One leucine on a target strand meets both CDR1 and CDR3 of our starting nanobody. It belongs to a CheX-like chemotaxis phosphatase domain-containing protein from Arenicella, at a site spanning helix, strands and loops.

Target: MKDLQHITTFLDGVSRYFAHVSKDRKSLELGTPYLVRNHEQLGLDLTGAIAISGKTKGFVFFSSSRALLKYLLLSLGESEFSDQYMSDIVGEVANTISGNVRKTLGPEFHISTPKVISGHLDNDSLKPERLSYVLPLKWRGNTAQLIVSLDSIDARE

Starting nanobody: EVQLQASGGGLVQPGGSLRLSCAASGIISNIIVMSWYRQAPGKQREVVATILGAGITEYQDSVEGRFTISRDMAKNTVYLQMNSLKPEDTAVYFCNAIGYSGGKTDYWGQGTQVTVSS

Folding the sequences together gives this model.
Amino acid sequence: MKDLQHITTFLDGVSRYFAHVSKDRKSLELGTPYLVRNHEQLGLDLTGAIAISGKTKGFVFFSSSRALLKYLLLSLGESEFSDQYMSDIVGEVANTISGNVRKTLGPEFHISTPKVISGHLDNDSLKPERLSYVLPLKWRGNTAQLIVSLDSIDARE
Amino acid sequence: EVQLQASGGGLVQPGGSLRLSCAASGIISNIIVMSWYRQAPGKQREVVATILGAGITEYQDSVEGRFTISRDMAKNTVYLQMNSLKPEDTAVYFCNAIGYSGGKTDYWGQGTQVTVSS
Repeated sequence: MKDLQHITTFLDGVSRYFAHVSKDRKSLELGTPYLVRNHEQLGLDLTGAIAISGKTKGFVFFSSSRALLKYLLLSLGESEFSDQYMSDIVGEVANTISGNVRKTLGPEFHISTPKVISGHLDNDSLKPERLSYVLPLKWRGNTAQLIVSLDSIDARE
Repeated sequence: EVQLQASGGGLVQPGGSLRLSCAASGIISNIIVMSWYRQAPGKQREVVATILGAGITEYQDSVEGRFTISRDMAKNTVYLQMNSLKPEDTAVYFCNAIGYSGGKTDYWGQGTQVTVSS
């Protein structure tokens, strides 16, 4: 029984990125977490994906609306909102999650370089009958999700 | 100033039941995870049950089917219903809350003793 404790590590990585970008009261807002089956539609406009292996196995996704990514780019001083820049920023958020996982969970976990996915999460590695946790996020009124799909997740819905 | 207060412990015979509660006082924004831990004498503190959000739960194998964690979101209170208690459940039980308000904050309550013996 360790999967829910790991989720706080992933969430901490996302929260640290947004705290770095925003130094005021417009911090990351958390919605009520829920479970979805992996065969259901997952993900928003752009997603940074991290594969985790070793002691536990699976994927962590930071999925975001384009509106949120545009606001992030503005907050970082960028004036261009190309697909390349939005892909780069979603990848940076995912990379922050990876760094926090390495720091907190240690070398027993192998973590991939983030992969950027557009649209639906159509990952053949996800078992369609298994569940994923979805943690809804808002930042300055814009939508994102942290999606956690670990093989060891034992969900009791 | 946030404080967690655990209560409901006591002495009970094997097979009995207890209901623990843990109330948070003060302002806690974005509490995401609440857990019950226990620590038996001479042993490390171990997680017993965890609740994410309003109803996503996870249990230690030795208590699954016997213990139920639940949460009152309006009162920021977590409960542990313990049924079919065994002598190996004897421990001090602690509640924990993890919140996010500009960063991660980890809150611990004072423990409550649960003793299961004849």

All structures and binding outcomes here are computed, not measured, and may be mistaken. Numbering runs sequentially along each chain. Every replacement is made in the baseline, the best binder so far, and residues are the binder's unless assigned to the target.

## Design 1

Problem: Do valine in place of Ile56 and alanine in place of Gly103 improve predicted binding?

Solution: No, they set it back. Ile56 rests against target Tyr34, Leu35 and Tyr133, while Gly103 grazes target Ser15. The variant has no reliable pose. Shorter valine may cover that hydrophobic patch poorly, but either replacement could be responsible.

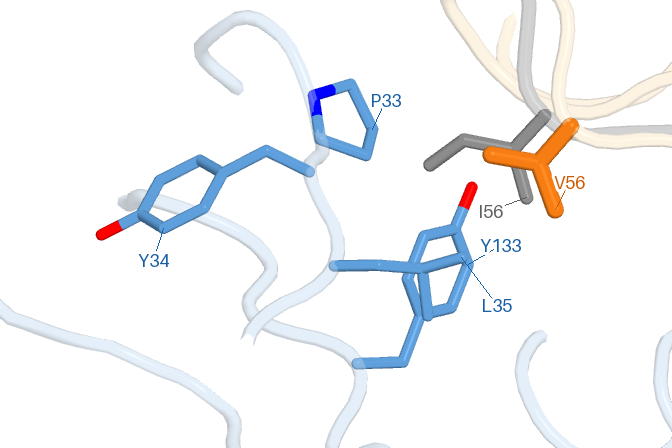
Valine (orange) in place of Ile56 (gray), beside target Tyr34, Leu35 and Tyr133 (blue). Dashes in these pictures mark polar contacts in a single prediction; a bond that most other predictions lack is treated as absent in the text.

## Design 2

Problem: Are arginine in place of Tyr59 and phenylalanine in place of Tyr100 expected to make the binder stickier?

Solution: Yes, far stickier, and this becomes the baseline. Position 59 stays peripheral. The ring at 100 keeps target Leu11, Asp12 and Leu30 and trades Ser15 for Thr8. The backbones of Gly102 and Lys104 gain hydrogen bonds to target Ser15 and Asp12, respectively. Shedding the hydroxyl may settle CDR3 against the helix, though neither replacement is tested alone.

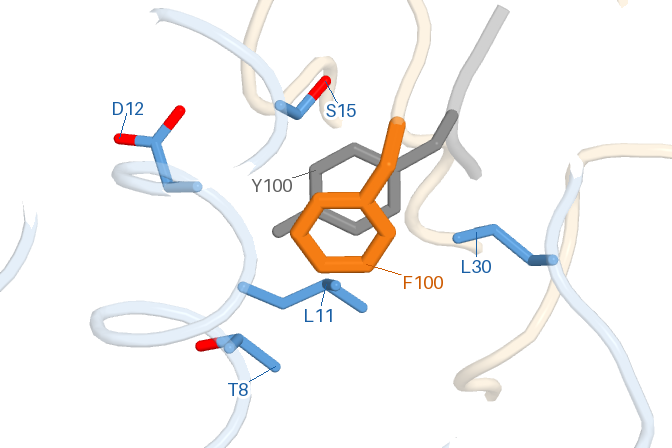
Phenylalanine in place of Tyr100, with target Thr8, Leu11, Asp12, Ser15 and Leu30.

## Design 3

Problem: With proline in place of Ile98, phenylalanine in place of Ser101 and alanine in place of Gly103, would modelled binding fall below the baseline's?

Solution: Yes, far below. Ile98 and Ser101 only brush the helix, whereas Gly103's backbone hydrogen-bonds to target Ser15. No convincing pose remains, perhaps because adding proline and removing glycine restrict the loop's shape.

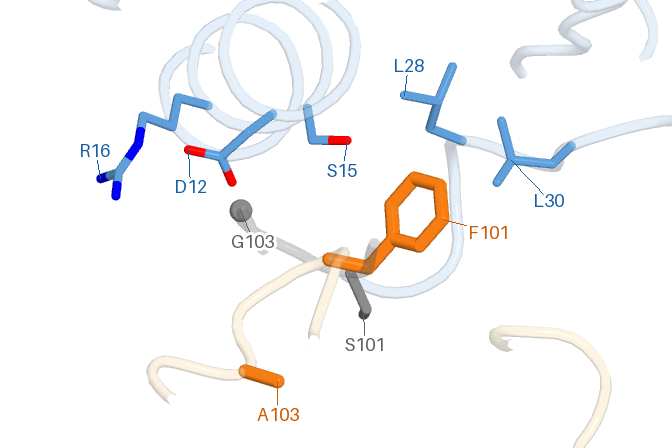
Phenylalanine in place of Ser101 and alanine in place of Gly103, near target Asp12, Ser15 and Arg16.

## Design 4

Problem: In what direction, if any, would leucine in place of Ile32 and tyrosine in place of Ile56 move predicted binding?

Solution: Sharply downward. Ile32 lies against target Leu30 and Pro33, and Ile56 against target Pro33, Tyr34, Leu35 and Tyr133. Tyrosine may be too bulky there, but the variant's placement is too uncertain to tell.

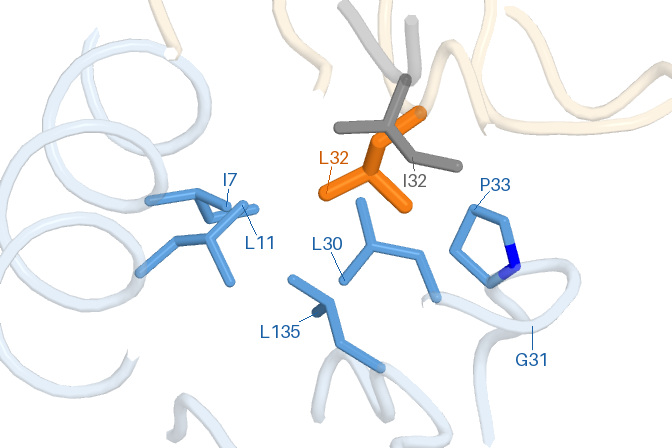
Leucine in place of Ile32, near target Leu11, Leu30 and Pro33.

## Design 5

Problem: Which way do glutamate in place of Leu52, leucine in place of Gly53 and isoleucine in place of Gly103 push computed binding?

Solution: Far downward, with no dependable pose. Leu52 nestles among target Leu4, Pro33 and Tyr133, where burying a charge is probably costly. The glycines, beside target Pro33 and Ser15, may also lack room for side chains.

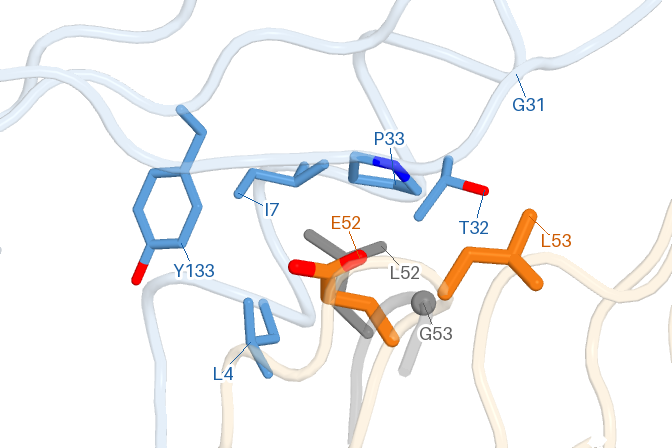
Glutamate in place of Leu52 and leucine in place of Gly53, overlaid on the earlier pose near target Leu4, Pro33 and Tyr133.

## Design 6

Problem: Compared with the baseline, has predicted binding improved with glutamate in place of Ile51 and leucine in place of Gly103?

Solution: No, it declines steeply, and the pose is unresolved. Ile51 scarcely reaches target Leu4, so glutamate might instead unsettle the nanobody itself. Leucine might distort the backbone that bonds to target Ser15.

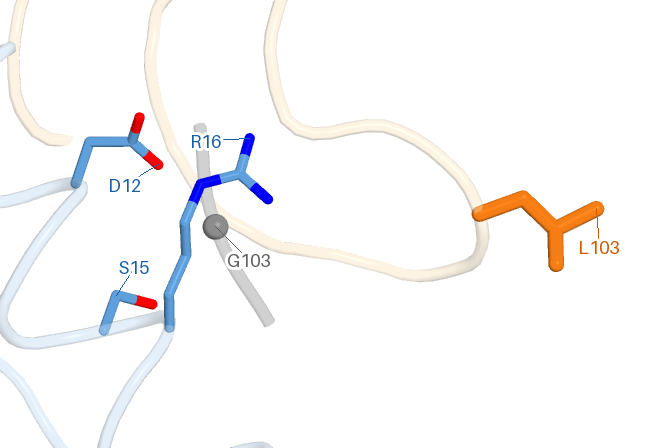
Leucine in place of Gly103, overlaid on the earlier pose near target Asp12, Ser15 and Arg16.

## Design 7

Problem: Do aspartate in place of Thr50 and phenylalanine in place of Gly103 represent a modelled improvement?

Solution: No, a large regression. Thr50 leans on target Leu4, an unpromising partner for a carboxylate, and a ring at 103 could crowd the bond to target Ser15. Without a trustworthy pose, both explanations remain inferences.

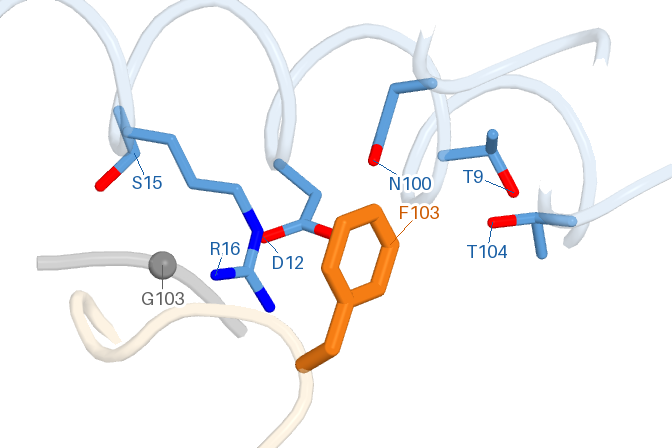
Phenylalanine in place of Gly103, overlaid on the earlier pose near target Asp12, Ser15 and Arg16.

## Design 8

Problem: Are leucine in place of Ile51 and tyrosine in place of Ser101 predicted to make the binder stickier?

Solution: Yes, and both enter the baseline. Position 51 loses its faint contact with target Leu4. Position 101, formerly grazing target Ser15, bonds through its backbone to target Arg25. Asn30 also gains hydrogen bonds to the target backbone at Leu28 and Leu30, suggesting that the loops seat better together.

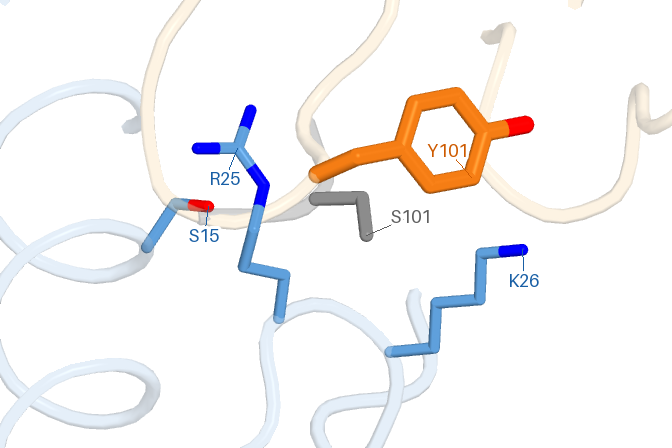
Tyrosine in place of Ser101, with target Ser15, Arg25 and Lys26.

## Design 9

Problem: With threonine in place of Ile28 and aspartate in place of Gly102, is the nanobody expected to bind less well?

Solution: Yes, much less well, with no settled pose. Ile28 makes no lasting contact, but Gly102's backbone bonds to target Ser15 and Arg25. Those bonds may depend on backbone angles that glycine adopts most easily.

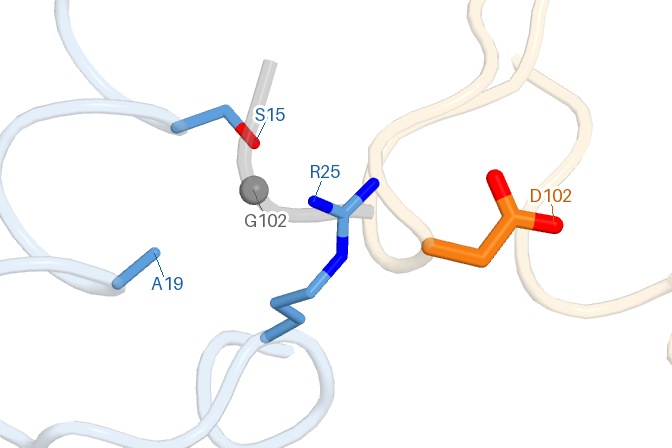
Aspartate in place of Gly102, overlaid on the earlier pose near target Ser15, Ala19 and Arg25.

## Design 10

Problem: Where, if anywhere, would tyrosine in place of Arg59 and aspartate in place of Gly102 move computed binding?

Solution: Steeply downward. Position 59 still only skims target Met1. Asp102 forms a salt bridge with target Arg25, but glycine's backbone bonds disappear, as do Asn30's bonds to the target strand. The new charge pair apparently cannot repay those losses.

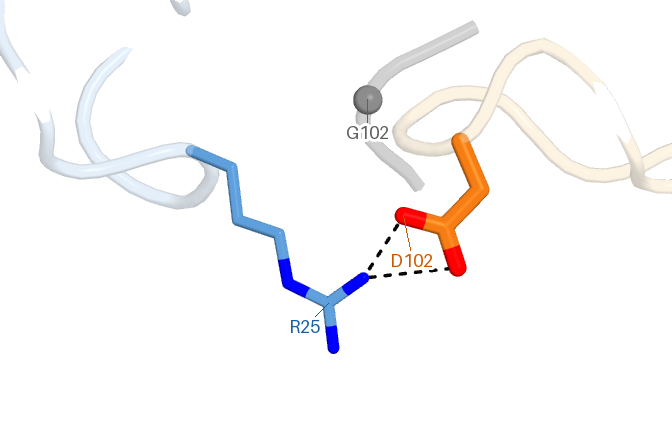
Aspartate in place of Gly102 beside target Arg25, with the old binder overlaid on the new pose.

## Design 11

Problem: In which direction do leucine in place of Ile32 and tyrosine in place of Thr50 push predicted binding?

Solution: Strongly downward. Both keep their contacts, with Leu32 adding target Leu135 and Tyr50 adding target Met1. Yet Asn30 loses target Leu30, and Val33 loses target Thr8. The large ring may shift the binder out of its seat.

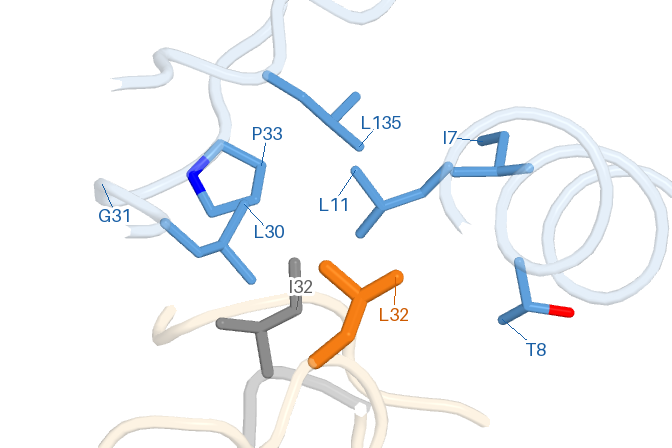
Leucine in place of Ile32, with target Leu11, Leu30, Pro33 and Leu135.

## Design 12

Problem: Against the baseline, has modelled binding improved with leucine in place of Ile32, arginine in place of Gly99 and valine in place of Tyr101?

Solution: Yes, and all three are carried forward. Leu32 retains target Leu11, Leu30 and Pro33, while position 99 still has no steady partner. Val101 keeps the backbone bond to target Arg25, now presses against that residue, and adds a backbone bond to target Ser15, plausibly helping. Leu32 is tolerated here, which casts suspicion on its companions in designs 4 and 11.

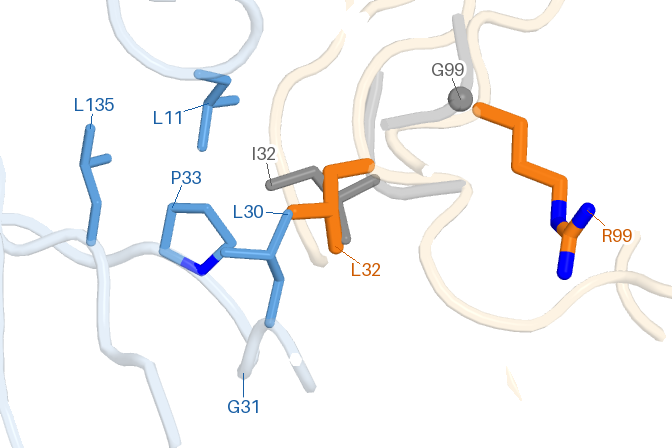
Leucine in place of Ile32 and arginine in place of Gly99, with target Leu11, Leu30 and Pro33.

## Design 13

Problem: Do tyrosine in place of Arg59, aspartate in place of Gly102 and proline in place of Lys104 improve computed binding?

Solution: No, it regresses greatly. Position 59 stays marginal. Asp102 meets target Ala19 but forfeits the backbone bond to target Ser15. Proline, lacking an amide hydrogen, touches target Asp12 without lysine's backbone bond, and Val101 loses target Arg25. The loop's bonding network seems to fray.

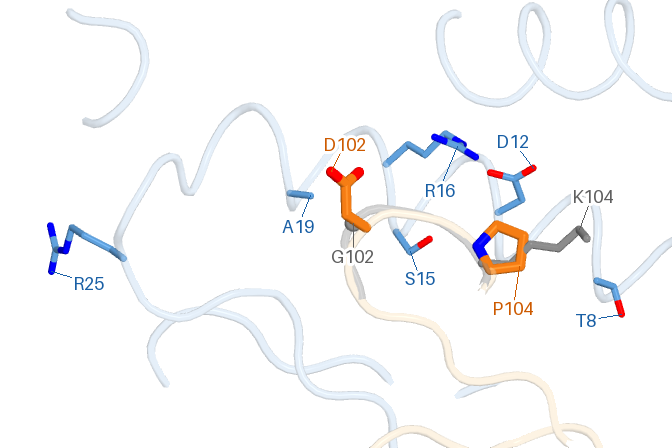
Aspartate in place of Gly102 and proline in place of Lys104, with target Asp12, Ser15, Ala19 and Arg25.

## Design 14

Problem: Are histidine in place of Asn30 and aspartate in place of Thr57 expected to make the binder stickier?

Solution: No, it is about unchanged, so the baseline stands. His30 exchanges a hydrogen bond to target Leu30 for added packing against target Glu29. Backbone bonds from position 57 to target Arg156 and from Val101 to target Arg25 vanish. The contacts do not clearly explain the tie.

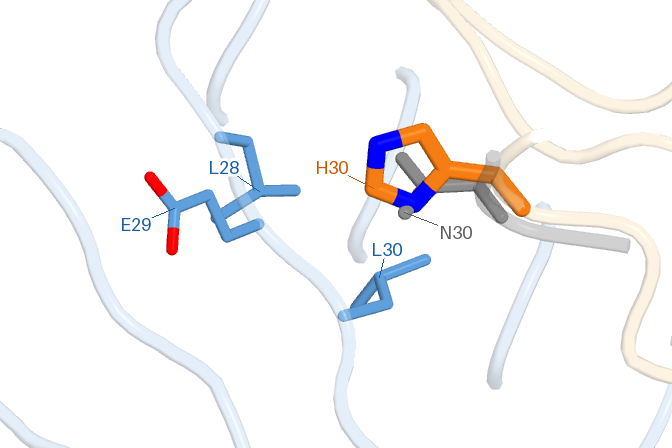
Histidine in place of Asn30, with target Leu28, Glu29 and Leu30.

## Design 15

Problem: Would histidine in place of Leu32 and tyrosine in place of Glu58 weaken predicted binding?

Solution: Yes, it weakens. His32 bonds to the target backbone at Leu30 and Gly31 but leaves target Leu11. Tyr58 bonds to target Tyr133 and removes a like-charge pairing with target Asp3, yet loses glutamate's bonds to the backbone of target Asp3 and Leu4. A carboxylate probably suits the start of that helix better, though either replacement could contribute.

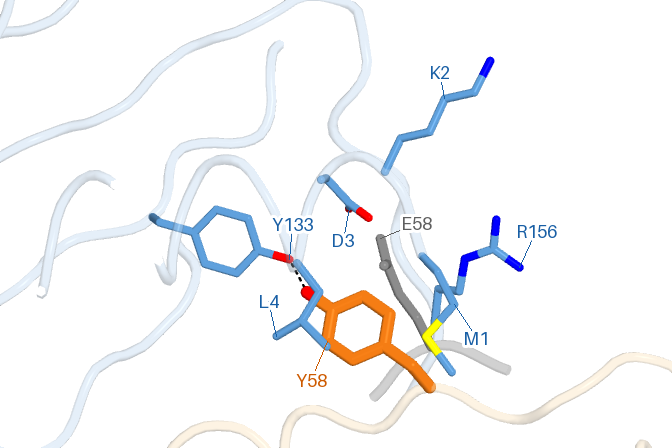
Tyrosine in place of Glu58, with target Met1, Asp3, Leu4, Tyr133 and Arg156.

## What the target favors

Design 12 is the best overall, predicted to bind far better than the start, with a confidently modelled interface. It carries Leu32, Leu51, Arg59, Arg99, Phe100 and Val101.

Final nanobody: EVQLQASGGGLVQPGGSLRLSCAASGIISNILVMSWYRQAPGKQREVVATLLGAGITERQDSVEGRFTISRDMAKNTVYLQMNSLKPEDTAVYFCNAIRFVGGKTDYWGQGTQVTVSS

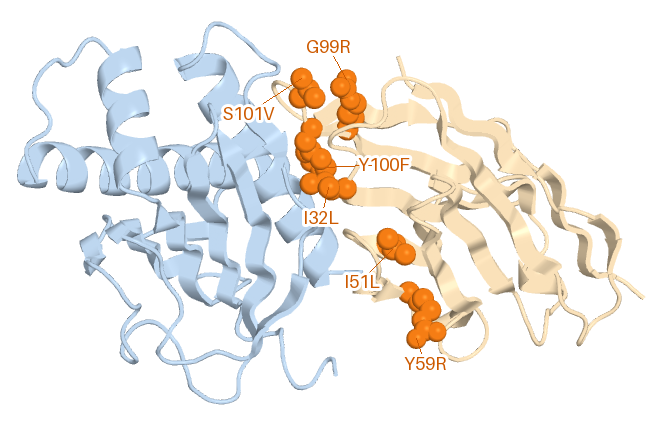
The final complex, with the target pale blue, the binder pale orange and side chains changed from the start as orange spheres.

The predictions favor hydrophobic side chains over the target's nonpolar patches: Leu32 and Phe100 on target Leu11 and Leu30, and Leu52 and Ile56 around target Tyr133. Small, neutral Thr50 suits target Leu4. Glu58 and Asn30 bond to the target backbone, although histidine appears tolerable at 30.

They also favor a CDR3 whose backbone, from 100 to 104, bonds to target Asp12, Ser15 and Arg25, with glycine at 102 and 103. Every design replacing either glycine fares worse, though always alongside other replacements. With the same caveat, the predictions discourage negative charge at 50 or 52, large rings at 50 or 56, and new side-chain contacts bought at the expense of this backbone network.